The target was a nuclear transport factor 2 family protein from Bacteroidota.

Target sequence: MENFGTSAALITAVLMNYFSGIYNGDVPLLKSVFHSQAIVGFDINGETHFKTVNQYLEGVKNRKSPHELGEEFKMKILSLEIINNTAVAKVQVPIFDYDYYDLLSLIFVDGKWVISNKLATKVN

Starting antibody Fv, numbered sequentially along each chain: VH: QVQLQESGPGLVKPSQTLSLTCSFSGFSDSSDGQGVGWIRQPSGKGLEWLAHIYRKGRKFYNPSLKSRLTISKDTSKNQVSLKITSVTAADTAVYFCAHLDIQYYYFDYWGQGTLVTVSS VL: DIQMTQSTSSLSASVGDRVTITCRASQSISKWLNWYQQKPGKAVKLLIYYADKLYSGVPSRFSGSGSGTDYTLTISSLQQEDFATYFCQQAKSLSITFGQGTKLEIK

Co-folded model of the target and the binder:
Amino acid sequence: MENFGTSAALITAVLMNYFSGIYNGDVPLLKSVFHSQAIVGFDINGETHFKTVNQYLEGVKNRKSPHELGEEFKMKILSLEIINNTAVAKVQVPIFDYDYYDLLSLIFVDGKWVISNKLATKVN
Amino acid sequence: QVQLQESGPGLVKPSQTLSLTCSFSGFSDSSDGQGVGWIRQPSGKGLEWLAHIYRKGRKFYNPSLKSRLTISKDTSKNQVSLKITSVTAADTAVYFCAHLDIQYYYFDYWGQGTLVTVSS
Amino acid sequence: DIQMTQSTSSLSASVGDRVTITCRASQSISKWLNWYQQKPGKAVKLLIYYADKLYSGVPSRFSGSGSGTDYTLTISSLQQEDFATYFCQQAKSLSITFGQGTKLEIK
Repeated sequence: MENFGTSAALITAVLMNYFSGIYNGDVPLLKSVFHSQAIVGFDINGETHFKTVNQYLEGVKNRKSPHELGEEFKMKILSLEIINNTAVAKVQVPIFDYDYYDLLSLIFVDGKWVISNKLATKVN
Repeated sequence: QVQLQESGPGLVKPSQTLSLTCSFSGFSDSSDGQGVGWIRQPSGKGLEWLAHIYRKGRKFYNPSLKSRLTISKDTSKNQVSLKITSVTAADTAVYFCAHLDIQYYYFDYWGQGTLVTVSS
Repeated sequence: DIQMTQSTSSLSASVGDRVTITCRASQSISKWLNWYQQKPGKAVKLLIYYADKLYSGVPSRFSGSGSGTDYTLTISSLQQEDFATYFCQQAKSLSITFGQGTKLEIK
């Protein structure tokens, strides 16, 4: 069982790659931080929408990135909880002129931490 | 349902300031950022982008017209305004406002346009 | 400034024809190219975005293709309601530019 400090450092590195992947529209980097079976869910106007990782990444590929729009990088980790080989993180992802909040679950598998689920909603 | 409507003076004298207002409704929240843009079309000619403004107020201007243009918004009234100073006959056109999706940089919903004639 | 050129100002065609409209950019725009339809008395409609993606609600007879500097809009079987003026627009730059338009007229 890894101690909290070691796991938190590894998960933070995964989350920084997640932020960089979103900010730059870096599909290979984003793919590397997700489990292949991860589900990406969105709350849009009270309606729930789910995508596979590949569907989510196709959307990222086909849109302008926050970097291309000249947005400032303002993404940050709000909280992180770790229990054994599982974790949950709350992060803020201000992009596309909105404040997105992502609830991320992570799992330690095959020697690394990966995102197993993403739930996102936007706030003004 | 997204709707946009332009209003303007119809007739403006040379050297005066042209003021246009875009009233809009029905902008649904999506995962994508939003803005409002102004595009004009002189009779029998193509479309010319003038300016656009994002939901939170970041502004963009056509570089060839930048010194004459001011775009602003009034969030409480769901309105975006454009001012064009020192107008000439070359500013005679139909003026459109349109919803901008900033993720794809397209205009998916347009107003019907309002004609502005610059004449003595 | 990225200049957009639609070299053909008008085309004549008949219902059922396959029609191709072209647009050229002054520099590579990496598929950041949108297509619009304009009819007198009607709101301008978005047809195609990102060179080849069909906007929601647009009939499947419309398609787009291209890369680099050269882009095309294709209507596979022309319908009566498709007689209109078509504009391309580059979306590579945040300073937006349009082509001059191509008018599609009934033969």

All structures and binding outcomes here were computed predictions, not measurements.

Step 1 combined heavy-chain Q103E with light-chain A91S. Q103 had rested against target R63 and F96, and both original residues had hydrogen-bonded to target K64 through their backbones. The modelled interface deteriorated sharply. No reliable pose emerged, and neither substitution could be singled out.

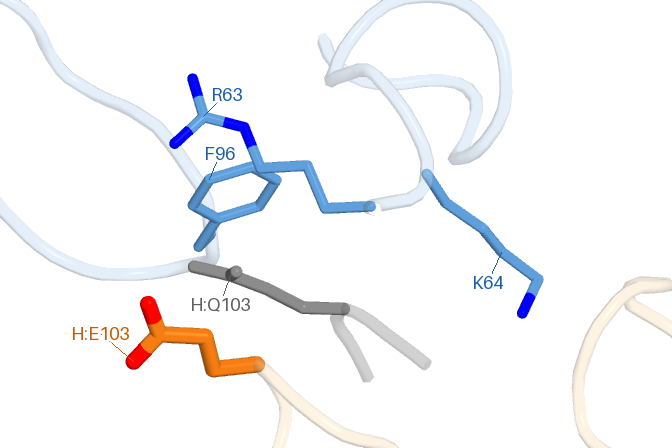
Heavy-chain Q103E near target R63, K64 and F96, with the old side chain gray, the new one orange and target residues blue. The close-ups each come from a single predicted structure, whose polar contacts are dashed; the text counts only contacts that most of the models share.

Step 2 made heavy-chain S30R/S31A/Q34E/Q103L. The two serine backbones had bonded to target K122 and Y100, respectively, Q34 had grazed target Y98, and Q103 had met target R63, K64 and F96. The set was predicted to be very harmful. The antibody could not be placed with confidence, leaving the cause unresolved.

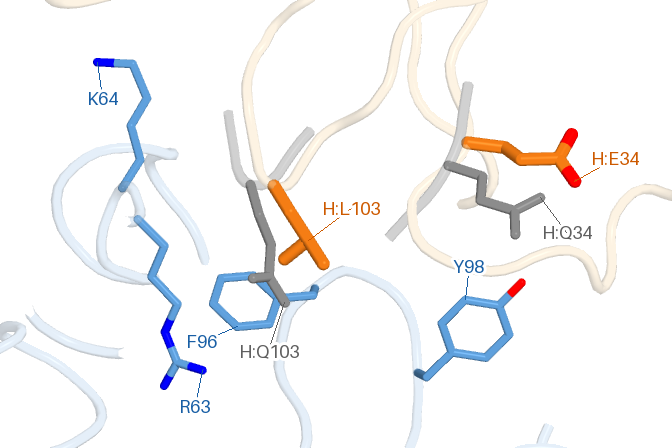
Heavy-chain Q34E/Q103L with target R63, K64, F96 and Y98.

Step 3 joined heavy-chain D29I/R55K/I102Y to light-chain K53T. D29 had bonded to target N45 and Y98, R55 had engaged target D97 and Y98, I102 had leaned on target L69 and F96, and K53 had brushed target N62. The modelled interface deteriorated severely, with no dependable pose. Lost hydrogen bonds or crowding by the tyrosine may have contributed.

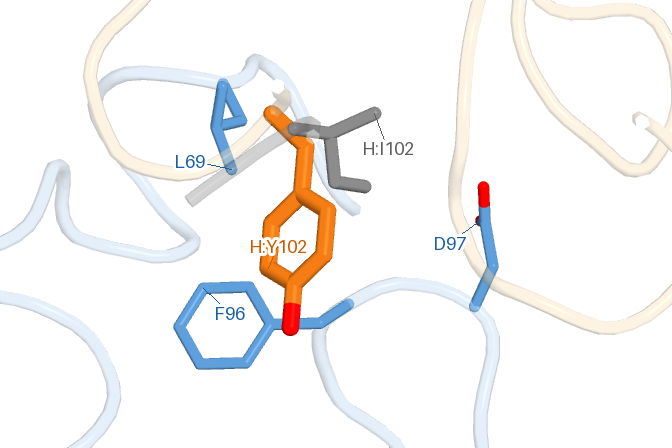
Heavy-chain I102Y beside target L69, F96 and D97.

In step 4, heavy-chain R55W replaced a CDR-H2 arginine that had hydrogen-bonded to target D97 and lain against Y98. The substitution was predicted to be harmful. Tryptophan only skimmed D97, and neighbouring heavy-chain K56 lost its salt bridge to target D99. This acidic stretch probably suited a flexible, positive hydrogen-bond donor better than a bulky ring.

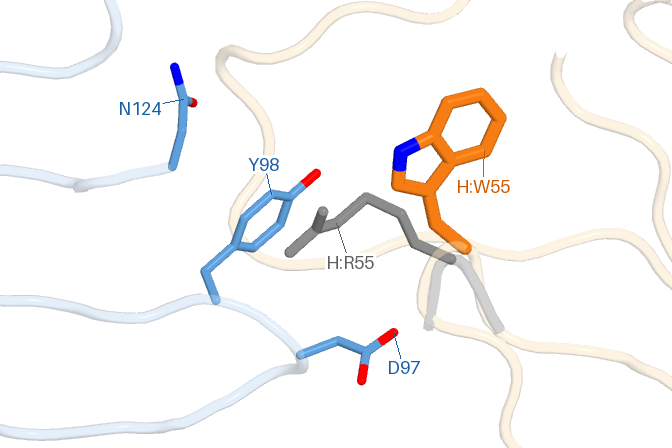
Heavy-chain R55W with target D97, Y98 and N124.

Step 5, heavy-chain Y54V, exchanged a CDR-H2 ring that had rested on target D97. The modelled interface deteriorated. Valine scarcely reached D97, suggesting that it was too short to cover this surface.

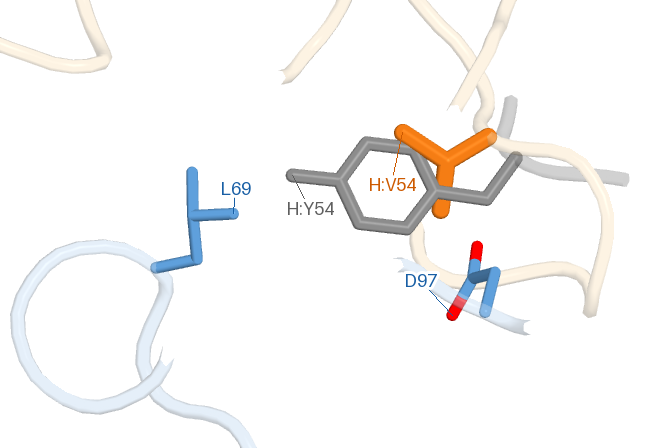
Heavy-chain Y54V near target L69 and D97.

Step 6 introduced heavy-chain Y105D in CDR-H3, where tyrosine had packed against target K64 and L69. It was predicted to be strongly harmful, and no trustworthy pose remained. Although aspartate might have paired with the lysine, it probably could not replace the ring's broad contact with nonpolar atoms.

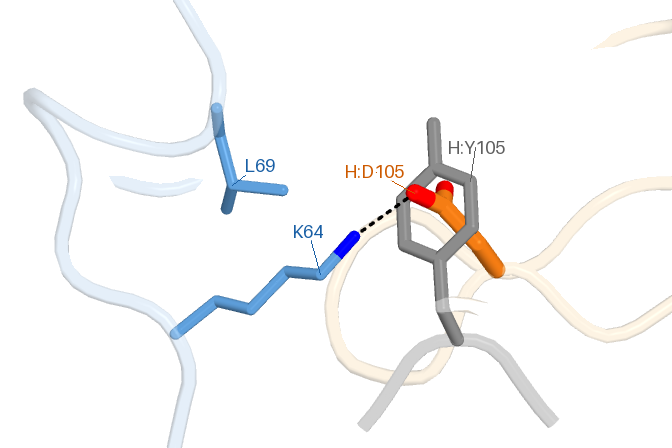
Heavy-chain Y105D beside target K64 and L69.

Step 7 made heavy-chain S30R/D32G in CDR-H1. The S30 backbone had bonded to target K122, while D32 had only grazed target F96, Y98, Y100 and K122. The modelled interface improved, and this design replaced the starting antibody as the running best. R30 merely brushed target N124, but heavy-chain R55 and the backbones of G32 and G33 gained hydrogen bonds to target Y98, as heavy-chain D29 and S31 lost their bonds to the target. Glycine may have let the loop settle differently, although its effect was not isolated.

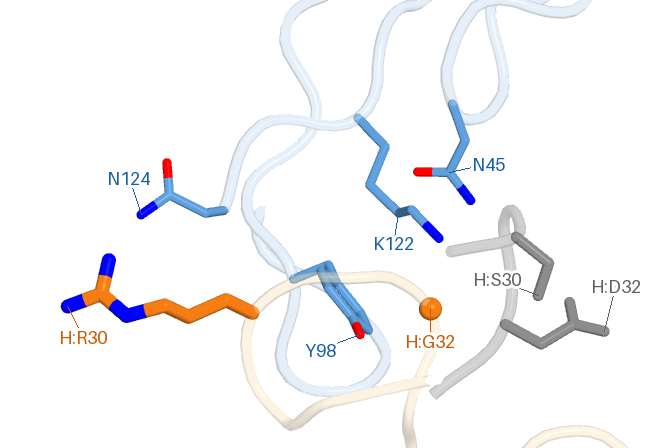
Heavy-chain S30R/D32G with target N45, Y98, K122 and N124, the old binder overlaid on the new pose.

Step 8 tested heavy-chain Q103L alone. In the running best, this CDR-H3 glutamine touched target F96 and shared a backbone hydrogen bond with K64. The substitution was predicted to be harmful. Leucine kept both contacts and added target R63, but heavy-chain G32 and G33 lost their bonds to target Y98 while other CDR-H1 contacts formed. The cost may have lain in that rearrangement.

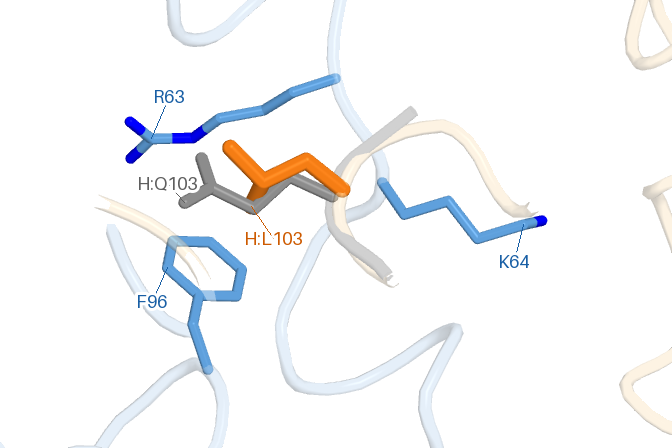
Heavy-chain Q103L among target R63, K64 and F96.

In step 9, heavy-chain Q103Y/Y104E changed the same glutamine and the adjacent tyrosine, which had lain against target N62 and R63. A large deterioration of the modelled interface followed. Y103 touched target F96 and bonded to Y100 but lacked the backbone bond to K64. E104 made no lasting contact, and heavy-chain I102 lost its packing against target L69. Together the substitutions appeared to unseat CDR-H3.

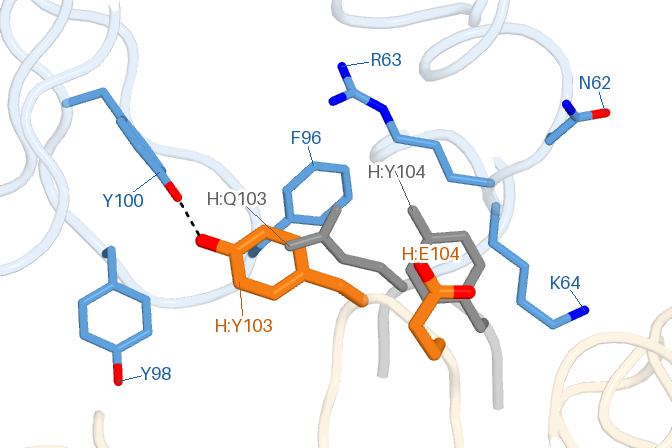
Heavy-chain Q103Y/Y104E with target N62, R63, K64, F96, Y98 and Y100.

Step 10 made heavy-chain S31A/Q103E, where S31 had grazed target Y98 and Q103 had engaged target K64 and F96. The pair was predicted to be harmful. E103 retained both contacts, A31 had no stable partner, and heavy-chain R55 lost its bond to target Y98. A charge beside the nonpolar F96 may have been costly, consistent with step 1, but Q103E was never tried alone.

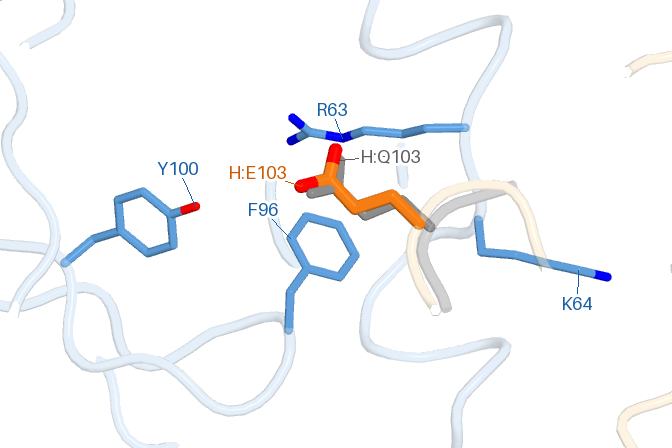
Heavy-chain Q103E near target R63, K64, F96 and Y100.

Step 11 introduced heavy-chain Y54W, at a tyrosine that by then only skimmed target L69 and D97. The modelled interface improved, and the substitution joined the running best. Tryptophan packed against target L69, E71 and D97. Taken with the valine result, this suggested that a large ring was needed to span these residues.

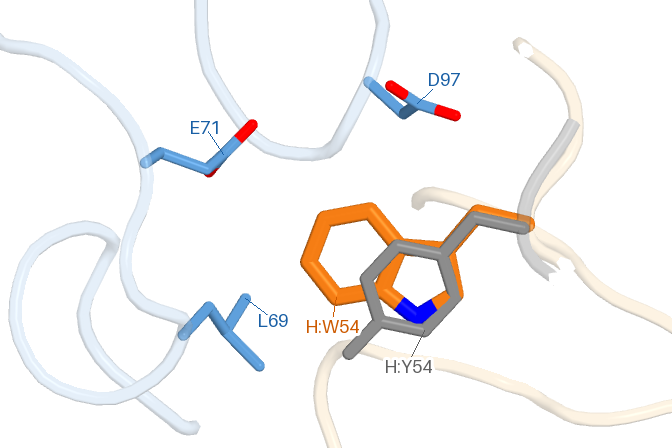
Heavy-chain Y54W beside target L69, E71 and D97.

Step 12 made heavy-chain Q34E/Q103L. Q34 had hydrogen-bonded to target Y98, and Q103 still met target K64 and F96. The modelled interface was essentially unchanged, and the pair was not kept. L103 preserved the glutamine's contacts. E34 lost the bond to Y98, but heavy-chain D29 gained one, perhaps compensating.

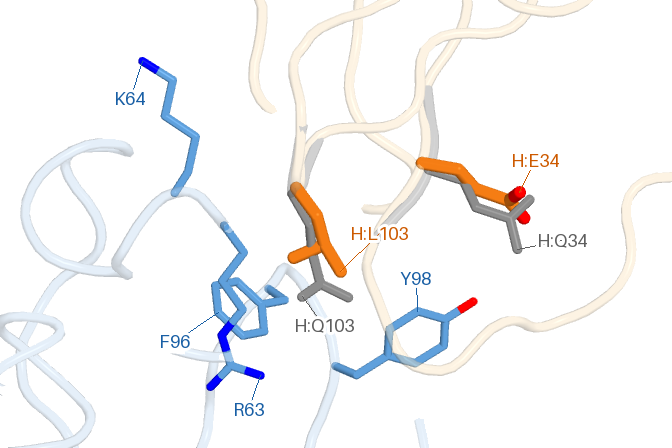
Heavy-chain Q34E/Q103L near target R63, K64, F96 and Y98.

Step 13 applied heavy-chain Q103L alone to that same site on target K64 and F96, now with heavy-chain W54 present. It was predicted to be harmless but offered no clear gain, so the running best stood. Leucine added contact with target R63, and heavy-chain G33 formed a backbone bond with target F96. The contrast with step 8 suggested that leucine's effect depended on the surrounding loops.

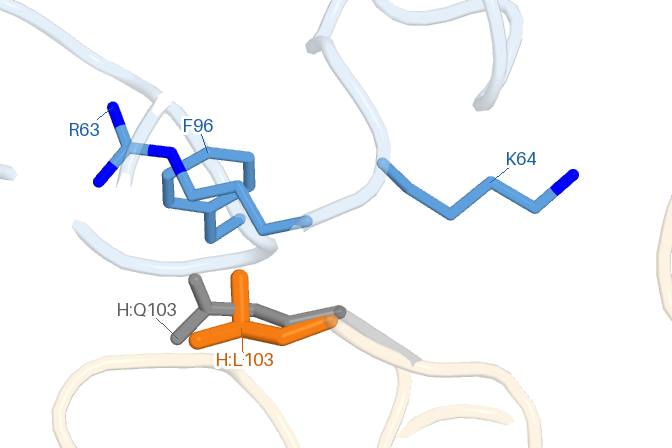
Heavy-chain Q103L with target R63, K64 and F96.

Step 14, heavy-chain G35A, altered a CDR-H1 glycine with no persistent target contact. The modelled interface stayed about level, and the substitution was not retained. Alanine likewise made no lasting contact, so its methyl group was apparently just tolerated.

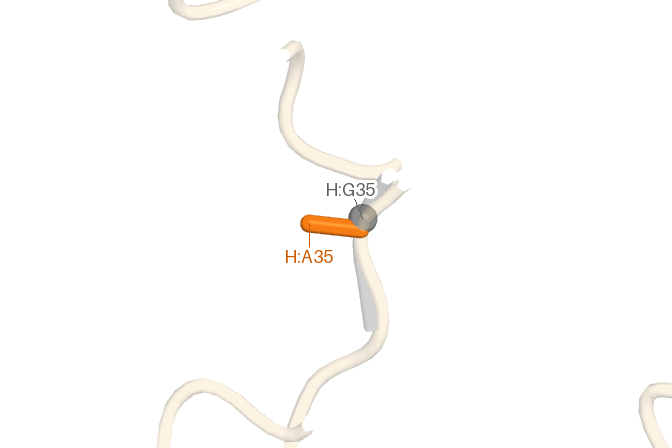
Heavy-chain G35A, with no target residue close enough to draw.

Step 15 combined heavy-chain S28P/S31A/G35A/Q103L. S28 had brushed target N45, the S31 backbone had bonded to target Y100, G35 had lacked a steady partner, and Q103 had engaged target K64 and F96. The combination was predicted to be helpful and became the running best. P28 and A35 had no stable target contacts, A31 kept the backbone bond, and L103 added target R63. Heavy-chain D29 and G33 gained bonds to the backbones of target N45 and F96, respectively. Proline and the alanines may have steadied CDR-H1, but no single substitution could be credited, and G35A and Q103L had each been neutral on this background.

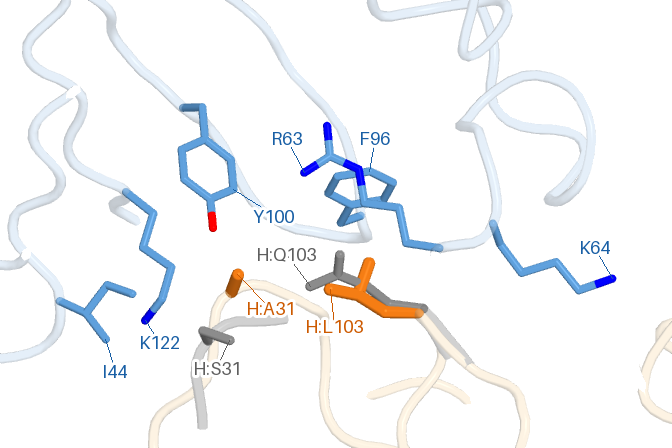
Heavy-chain S31A/Q103L with target I44, R63, K64, F96, Y100 and K122.

In step 16, heavy-chain I102N replaced the isoleucine lying against target L69 and F96. The modelled interface deteriorated greatly. Asparagine still touched both residues, so proximity alone did not explain the result. Burying a polar amide against two hydrophobic side chains was the likely penalty.

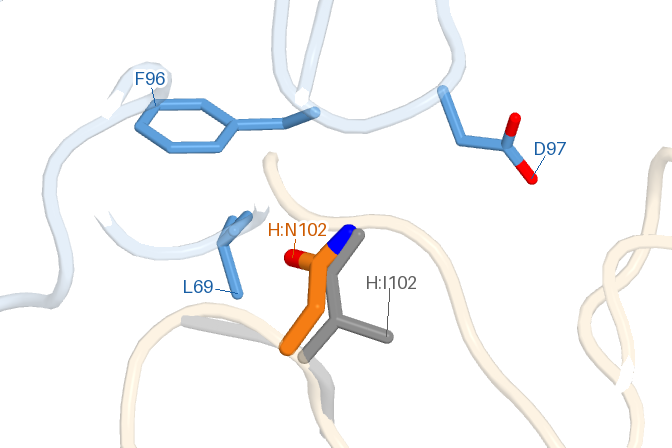
Heavy-chain I102N beside target L69, F96 and D97.

The best design overall came from step 15 and carried heavy-chain S28P/S30R/S31A/D32G/G35A/Y54W/Q103L with an unchanged light chain. Its interface was confidently modelled and greatly improved over that of the starting antibody.

Final sequence: VH: QVQLQESGPGLVKPSQTLSLTCSFSGFPDRAGGQAVGWIRQPSGKGLEWLAHIWRKGRKFYNPSLKSRLTISKDTSKNQVSLKITSVTAADTAVYFCAHLDILYYYFDYWGQGTLVTVSS VL: DIQMTQSTSSLSASVGDRVTITCRASQSISKWLNWYQQKPGKAVKLLIYYADKLYSGVPSRFSGSGSGTDYTLTISSLQQEDFATYFCQQAKSLSITFGQGTKLEIK

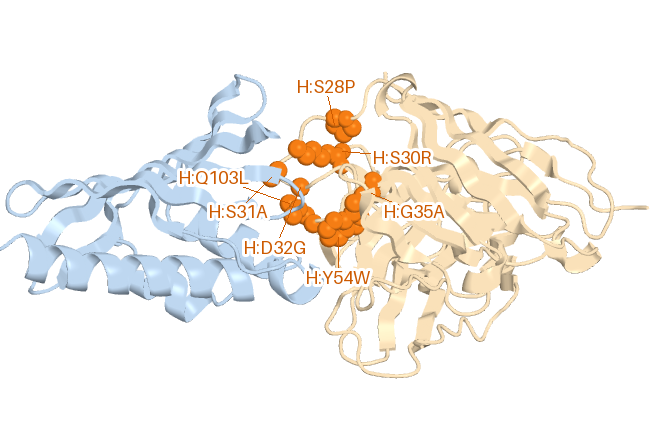
The whole final complex, with the target pale blue, the binder pale orange and side chains that differ from the start as orange spheres.

Overall, the predictions favored a binder that covered target L69 and F96 with nonpolar side chains: an aliphatic residue at heavy-chain 102, tyrosine at 105, and a large aromatic at 54 that also reached target E71 and D97. Along target D97 to D99, they favored the flexible, positive heavy-chain R55 and K56. Target N62 to K64 was held by aromatic packing from heavy-chain Y104 and light-chain W32 and Y50, and by backbone bonds from heavy-chain 103 and light-chain A91 and K92. The preferred CDR-H1 had small residues at 31 to 33 and bonded largely through its backbone, although its substitutions helped only in groups. Heavy-chain 103 accepted glutamine or, depending on context, leucine, whereas glutamate and tyrosine appeared there only in harmful combinations. On the evidence of single substitutions, the predictions disfavored a small residue at heavy-chain 54, a bulky ring at 55, a polar side chain at 102 and an acid at 105.